User: What is the target?

Expert: It is Endonuclease V from the DPANN group of archaea, possibly just one domain of the protein.

User: I have its sequence and that of an 89-residue minibinder.

Target: MVRVNLVNPKKLADQHLIAEYDEILMLVAYIKRYPEVDGIPEEYCLGEGHMRFFKNKLDYLKKRHELIKKEMKKRNFQVNKTVDLQGFNEKNKGNWIAKKEDLNLIKKRIITKLRLKPTYYRHYGEYKPVTFFIKLLRD

Starting binder: QKLTAADLKKLLEFLEDYIEDYEEEYDIDYPVSDDDFDEDDEDIDAIIDALRANADEDEDPERVEYLLMQIKRKLKIAKAVAKIIAARQ

Here is the predicted structure of the unmutated complex.
């Protein structure tokens, strides 16, 4: 399931950074195909409703995607796609400010994922232990 | 029995774990480019069509389609990883 990770992209492992780049593009395509905004959850959540929560937050997703792309370029990853909001309904456009509780929720999930594969994750192409990423997230 | 959203999510998680295991084993960092994902793939499309045809009609169609989009992307990544491994033979 797609997760918009909210945290500063500099704090993400390479694989989480790249995965979010891809998943924001898919989420924007989903909103274009299913633009109806009825029943949007009021709160950021990680389970059912996560994708629907963003259906009226395309301005946030565009901004988030640009931050992700900037960090990917700094790490020397190939980045060719841009979120283009032309042709979307105004009801799907909007911004949002994450609460501290939202950040705490996603950080816990990220740490859980790191611990499930402790030898997989890299930072600028190089293996780092889970403790390295946990320290980044806590900053 | 028809595929639930939970069944599709389990398939997505299996594909993710499968890909990550091979990426780790073969020291692959970023196997695909954006252009690789734009390529049509008849075998992958056939798999996605079969999954869609077997999806439980009581499931939210928007949720099913989003899961299928993610599965399609993971299948393309798996193919790219396999190509890298084969090229190293």
């Amino acid at each position: 399931m797609v997760r918009v990770n909210l945290v500063n992209p500099k704090k993400l492992a390479d694989q989480h950074l790249i995965a979010e780049y891809d998943e924001i593009l898919m989420l924007v395509a989903y909103i274009k195909r299913y633009p109806e905004v009825d029943g949007i959850p009021e709160e950021y959540c990680l389970g059912e409703g996560h994708m629907r929560f963003f259906k009226n937050k395309l301005d946030y997703l565009k901004k988030r995607h640009e931050l992700i792309k900037k960090e990917m370029k700094k790490r020397n990853f190939q980045v060719n796609k841009t979120v283009d909001l032309q042709g979307f309904n105004e009801k799907n456009k909007g911004n949002w400010i994450a609460k501290k509780e939202d950040l705490n929720l996603i950080k816990k999930r990220i740490i859980t994922k790191l611990r499930l594969k402790p030898t997989y994750y890299r930072h600028y192409g190089e293996y780092k232990p889970v403790t390295f990423f946990i320290k980044l997230l806590r900053d | 029995q028809k595929l639930t959203a939970a069944d599709l999510k389990k398939l997505l998680e299996f594909l993710e774990d499968y890909i990550e295991d091979y990426e780790e084993e073969y020291d692959i960092d970023y196997p695909v480019s954006d252009d690789d994902f734009d390529e049509d793939d008849e075998d992958i499309d056939a798999i996605i069509d079969a999954l869609r045809a077997n999806a439980d009609e009581d499931e939210d169609p928007e949720r099913v389609e989003y899961l299928l989009m993610q599965i399609k992307r993971k299948l393309k990544i798996a193919k790219a990883v396999a190509k890298i491994i084969a090229a190293r033979q």

Where do they meet?

Expert: The site includes a largely hydrophobic helical patch around the target's Met26, Leu27, Tyr30 and Met51, along with loops bearing Lys81, Lys117, Tyr120 and Arg122. Every structure and outcome discussed here is a computational prediction, not a measurement.

User: The first mutant changes the binder's Phe37 to Arg and Glu62 to Arg. Phe37 grazes the target's Asp22, while Glu62 pairs with its Lys55 and hydrogen-bonds to its Tyr30. What happens?

Expert: The pair is predicted to destabilize the complex severely, and no reliable pose emerges. Arg62 might repel the target's Lys55, but either change could be responsible.

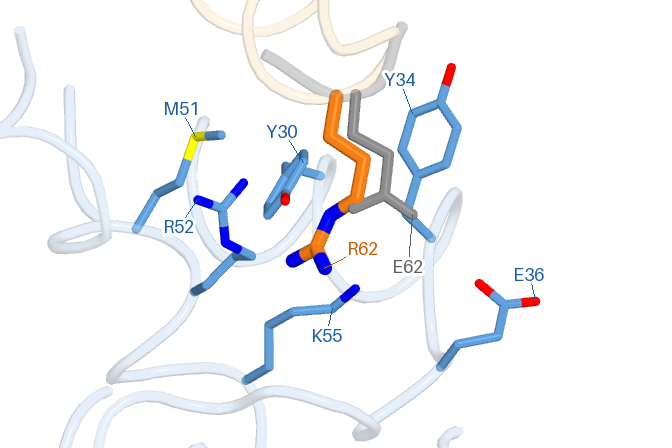
Glu62 to Arg, overlaid on the earlier pose near the target's Tyr30, Tyr34 and Lys55, with the old side chain gray, the new one orange and target residues blue. These views use one predicted model apiece and draw its polar contacts as dashes; a bond that most other predictions lack is treated as absent in the text.

User: What about Glu20 to Gln with Ile28 to Thr? Glu20, in the binder's first helix, rests against the target's Lys117 and Tyr120, and Ile28 skims its Arg122.

Expert: This mutant is predicted to destabilize the complex greatly. The pose shifts, neither new residue holds a contact, and the binder's Glu24 and Asp27 lose the target's Thr119 and Arg122. Removing negative charge beside that basic loop may contribute.

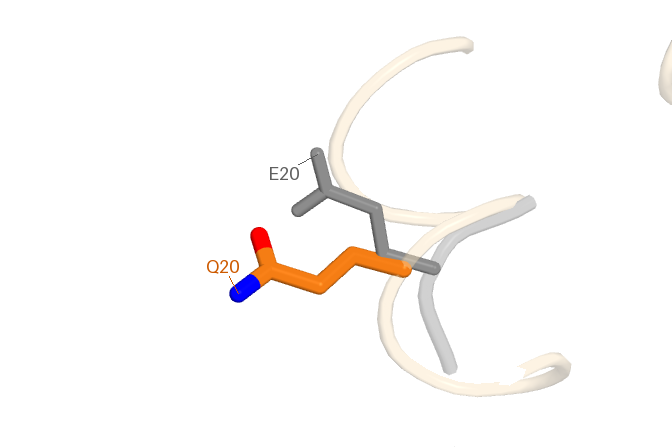
Glu20 to Gln, with the old binder overlaid on the new pose and no target residue near enough to draw.

User: Leu67, in the binder's fourth helix, just brushes the target's Met1. How does Leu67 to Lys fare?

Expert: A large destabilization is predicted. The binder adopts another pose, with Lys67 making no lasting contact. A charge may be poorly tolerated beside the hydrophobic patch, or may disturb the binder's own packing.

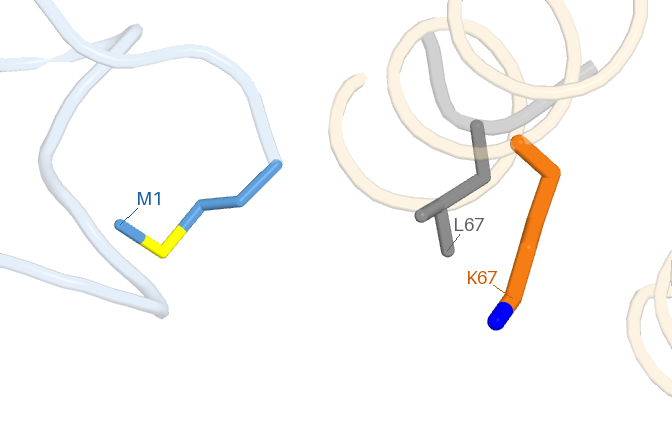
Leu67 to Lys, beside the target's Met1.

User: Take Asp29 to Arg with Arg63 to Tyr. The binder's Asp29 lies against the target's Arg122 and near its like-charged Asp14. Arg63 leans on the target's Met51 and forms a salt bridge with its Glu48.

Expert: Together they are predicted to stabilize the complex, making this the current lead. Arg29 reaches the target's Glu126 for a salt bridge, though it also sits near the positive Arg122. Tyr63 lies against the target's Glu48 and Met51. Relief of the Asp14 repulsion or the new aromatic packing could explain the gain.

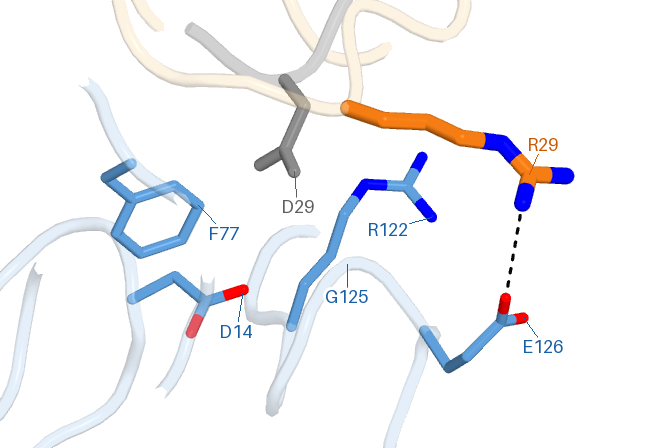
Asp29 to Arg, among the target's Asp14, Arg122 and Glu126.

User: The binder's Lys74 has no consistent partner on the target. Does Lys74 to Arg matter?

Expert: Predicted stability is about the same, so the current lead stays. Arg74 only grazes the target's Val2 and Met26, probably too lightly to count.

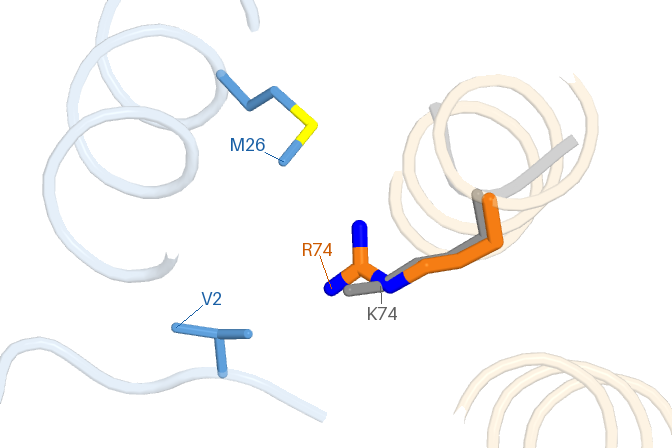
Lys74 to Arg, near the target's Val2 and Met26.

User: And Asp17 to Asn, where the binder makes glancing contact with the target's Lys117?

Expert: That is predicted to leave stability essentially unchanged, and it is not kept. Asn17 makes the same light contact, suggesting the charge contributes little in this design.

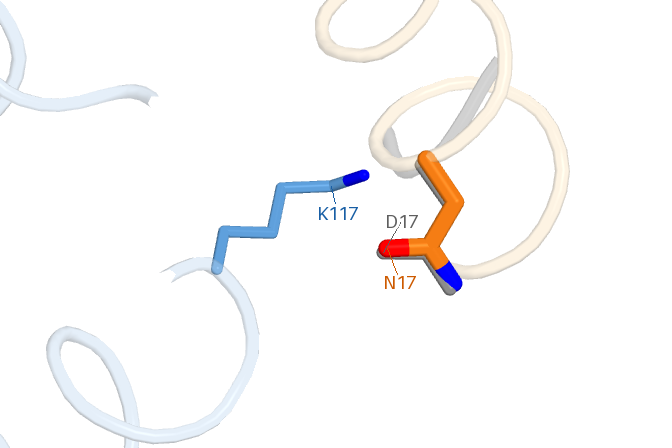
Asp17 to Asn, next to the target's Lys117.

User: Consider Asp38 to Trp with Tyr66 to Asp. The binder's Asp38 pairs with the target's Lys81, and Tyr66 nestles against its Leu27, Tyr30 and Met51.

Expert: The complex is predicted to be strongly destabilized. In a different pose, Trp38 meets the target's Ile18, Phe77 and Gln78, while Asp66 lies by its Met1 and Val2. Losing both a salt bridge and a ring on the hydrophobic patch likely undermines the original arrangement.

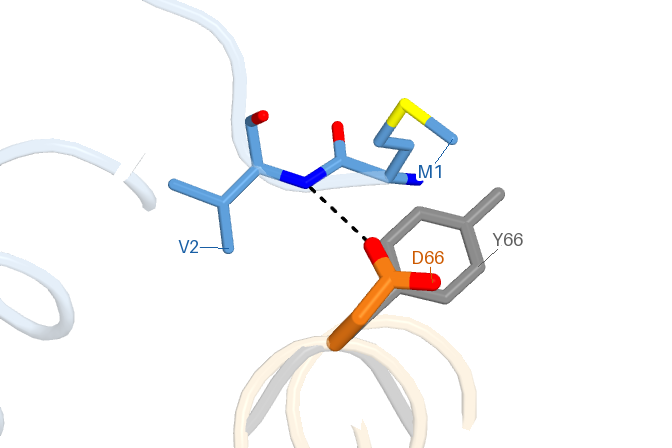
Tyr66 to Asp, with the old binder overlaid on the new pose, beside the target's Met1 and Val2.

User: What does Ala82 to Leu do? That position in the binder's fourth helix makes no regular target contact.

Expert: It is predicted to stabilize the complex and joins the current lead. Leu82 also stays clear of the target, while the binder's Asp27 trades the target's Arg122 for a hydrogen bond to Tyr127. The contacts don't explain the gain, though better packing within the binder is possible.

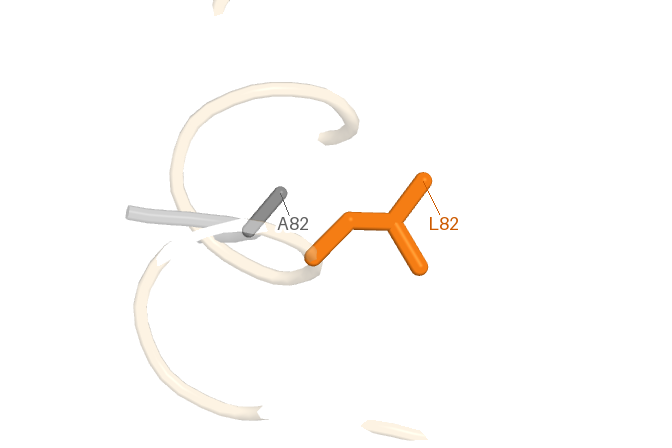
Ala82 to Leu, with no target residue close enough to show.

User: How about Tyr66 to Phe with Arg73 to Ala? Tyr66 sits on the hydrophobic patch and now hydrogen-bonds to the target's Glu23. Arg73 pairs with the target's Asp22 and lies along its Met26.

Expert: No appreciable change in stability is predicted, so neither is adopted. Phe66 keeps the patch and adds the target's Val2, while Ala73 loses the salt bridge and hardly reaches Met26. The changes may offset each other, or both may matter little.

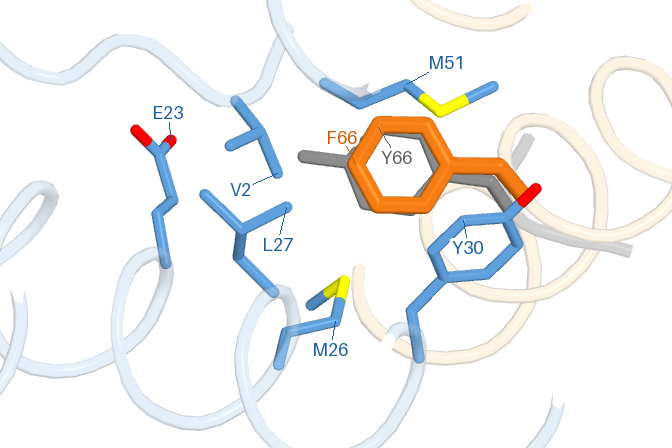
Tyr66 to Phe, among the target's Val2, Glu23, Leu27, Tyr30 and Met51.

User: Suppose we change Glu20 to Tyr and Glu24 to Ile. Both binder glutamates touch the target's Tyr120, with Glu20 also against Lys117 and Glu24 hydrogen-bonded to Thr119.

Expert: The prediction is a sharp destabilization. Tyr20 keeps the same neighbors, but Ile24 retains only the target's Tyr120, and the binder's Glu16 loses a salt bridge to the target's Lys113. This loop seems to prefer acidic partners, although neither position is changed alone.

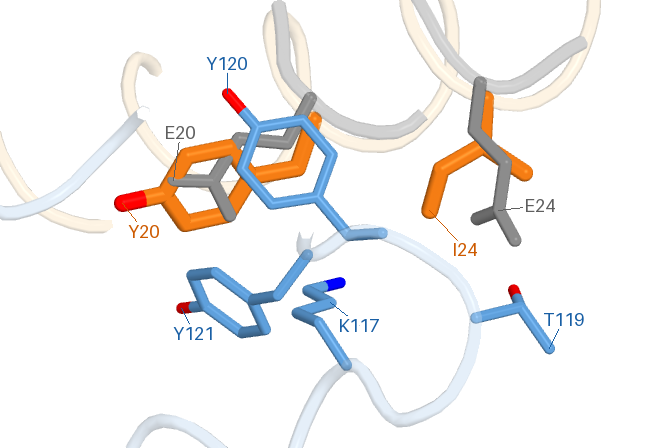
Glu20 to Tyr and Glu24 to Ile, facing the target's Lys117, Thr119 and Tyr120.

User: What of Tyr66 to Lys alone, replacing the binder's ring against the target's Leu27, Tyr30 and Met51?

Expert: It is predicted to destabilize the complex drastically, leaving no trustworthy pose. Alongside the Asp and Phe mutants, this suggests that the patch wants a nonpolar ring and accepts neither charge.

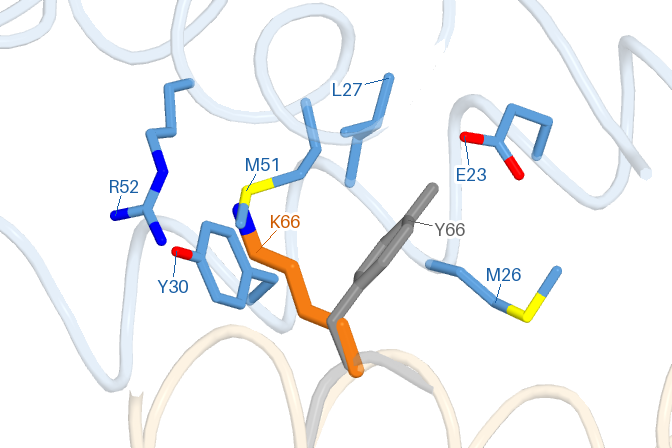
Tyr66 to Lys, overlaid on the earlier pose near the target's Leu27, Tyr30 and Met51.

User: Another mutant combines Asp17 to Phe and Tyr30 to Leu in the binder. Asp17 now forms a salt bridge with the target's Lys117, and the binder's Tyr30 rests on the target's Ile18 and Phe77.

Expert: Stability is predicted to stay roughly level, and the current lead stands. Phe17 lies against the target's Lys117, while Leu30 loses contact. The binder's Val32 moves onto the target's Ile18, Tyr21 and Met72, perhaps compensating.

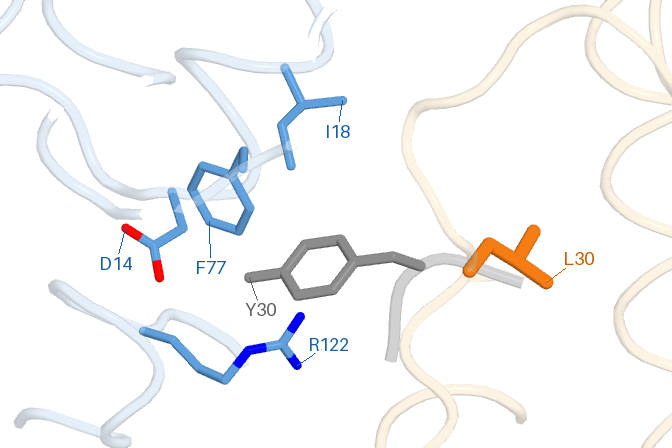
Tyr30 to Leu, near the target's Ile18 and Phe77.

User: What follows from Glu16 to Asp with Asp17 to Asn? The binder's Glu16 pairs with the target's Lys113 and hydrogen-bonds to its Met1 backbone, while Asp17 pairs with Lys117.

Expert: These changes are predicted to destabilize the complex. Both salt bridges vanish, leaving faint contacts with the target's Met1 and Lys117. Since Asn17 is neutral in an earlier design, the shorter reach of Asp16 is the likelier cause, though Asp17 has no salt bridge to lose in that design.

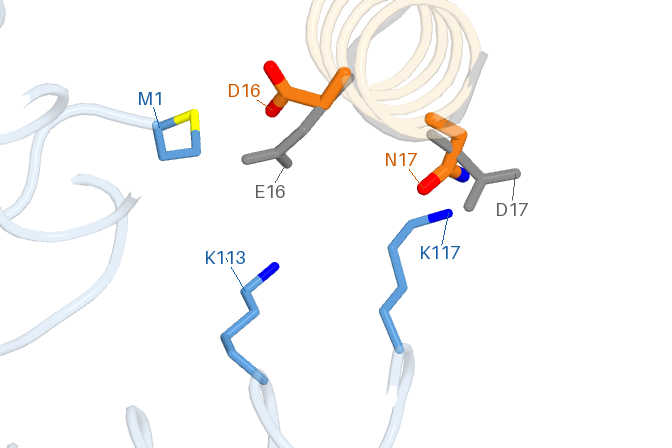
Glu16 to Asp and Asp17 to Asn, with the target's Met1, Lys113 and Lys117.

User: And Asp27 to Gln with Phe37 to Leu? The binder's Asp27 hydrogen-bonds to the target's Tyr127, and Phe37 skims its Asp22.

Expert: Here the complex is predicted to be destabilized. Gln27 only brushes the target's Arg122, Leu37 has no stable contact, and the binder's Tyr30 leaves the target's Ile18. The lost hydrogen bond or the rearranged binder loop may be the cost.

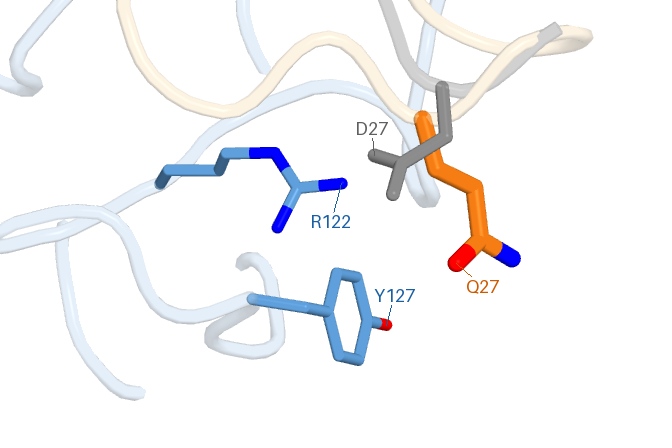
Asp27 to Gln, near the target's Arg122 and Tyr127.

User: What if Asp27 to Phe comes with Asp34 to Met? Asp27 has that bond to the target's Tyr127, and Asp34, in the binder's second helix, hydrogen-bonds to the target's Tyr21 and Asn80 backbone.

Expert: Destabilization is predicted for this combination. Phe27 finds no partner, and Met34 settles against the target's Ile18, Tyr21 and Asp22 without those hydrogen bonds. Nonpolar bulk apparently does not make up for the polar links.

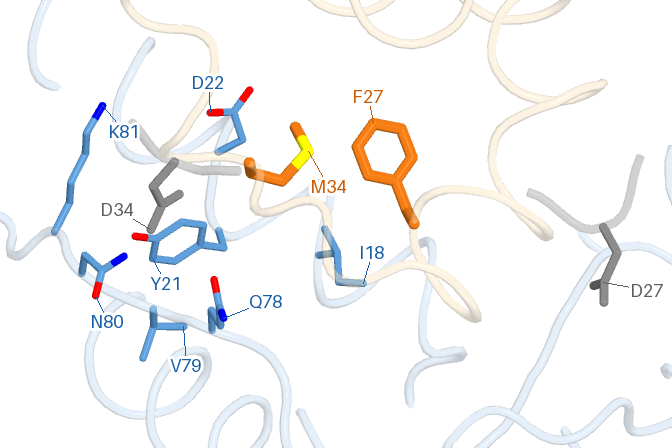
Asp34 to Met and Asp27 to Phe, with the target's Ile18, Tyr21, Asp22 and Asn80.

User: How does Glu25 to Lys with Tyr66 to Phe do? The binder's Glu25 makes no sustained target contact, and Tyr66 covers the hydrophobic patch while bonding to the target's Glu23.

Expert: This pair is predicted to stabilize the complex and becomes the current lead. Lys25 stays off the target, while Phe66 gives up the hydrogen bond and fits against the target's Val2, Leu27, Tyr30 and Met51. A fully nonpolar ring may suit the patch, but Lys25 could also help within the acidic binder.

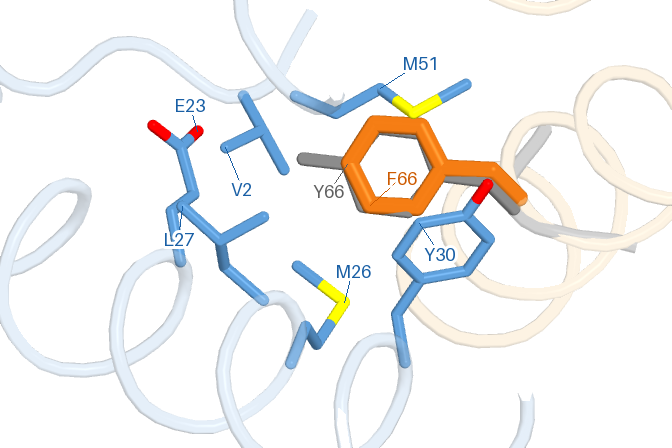
Tyr66 to Phe, against the target's Val2, Leu27, Tyr30 and Met51.

User: Which design is best overall?

Expert: That last mutant, carrying Glu25 to Lys, Asp29 to Arg, Arg63 to Tyr, Tyr66 to Phe and Ala82 to Leu. Its complex is predicted to be far more stable than the starting one, with a confidently modelled interface.

Final binder: QKLTAADLKKLLEFLEDYIEDYEEKYDIRYPVSDDDFDEDDEDIDAIIDALRANADEDEDPEYVEFLLMQIKRKLKIAKAVLKIIAARQ

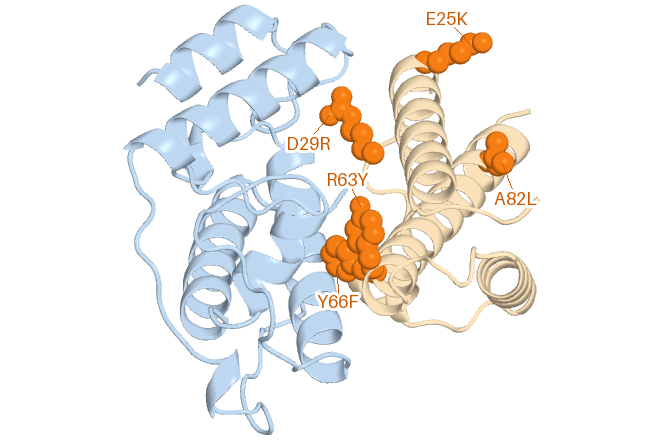
The final complex, with the target pale blue, the binder pale orange and side chains differing from the start as orange spheres.

User: So what does this target want from a binder?

Expert: The predictions favor an aromatic ring at binder position 66 on the target's hydrophobic patch, flanked by Tyr63, Leu67 and Met69. They favor acids at binder positions 16, 20 and 24 toward the target's Lys113, Lys117 and Thr119, and hydrogen-bonding aspartates at 27 and 34. The binder's Asp38 and Glu62 pair with the target's Lys81 and Lys55 and appear worth keeping, although much of this evidence comes from paired changes. Binder positions 17 and 74 look tolerant, and Leu82 is favored away from the interface. The predictions argue against a charge at 66, lysine at 67, and replacing the polar anchors with hydrophobic bulk.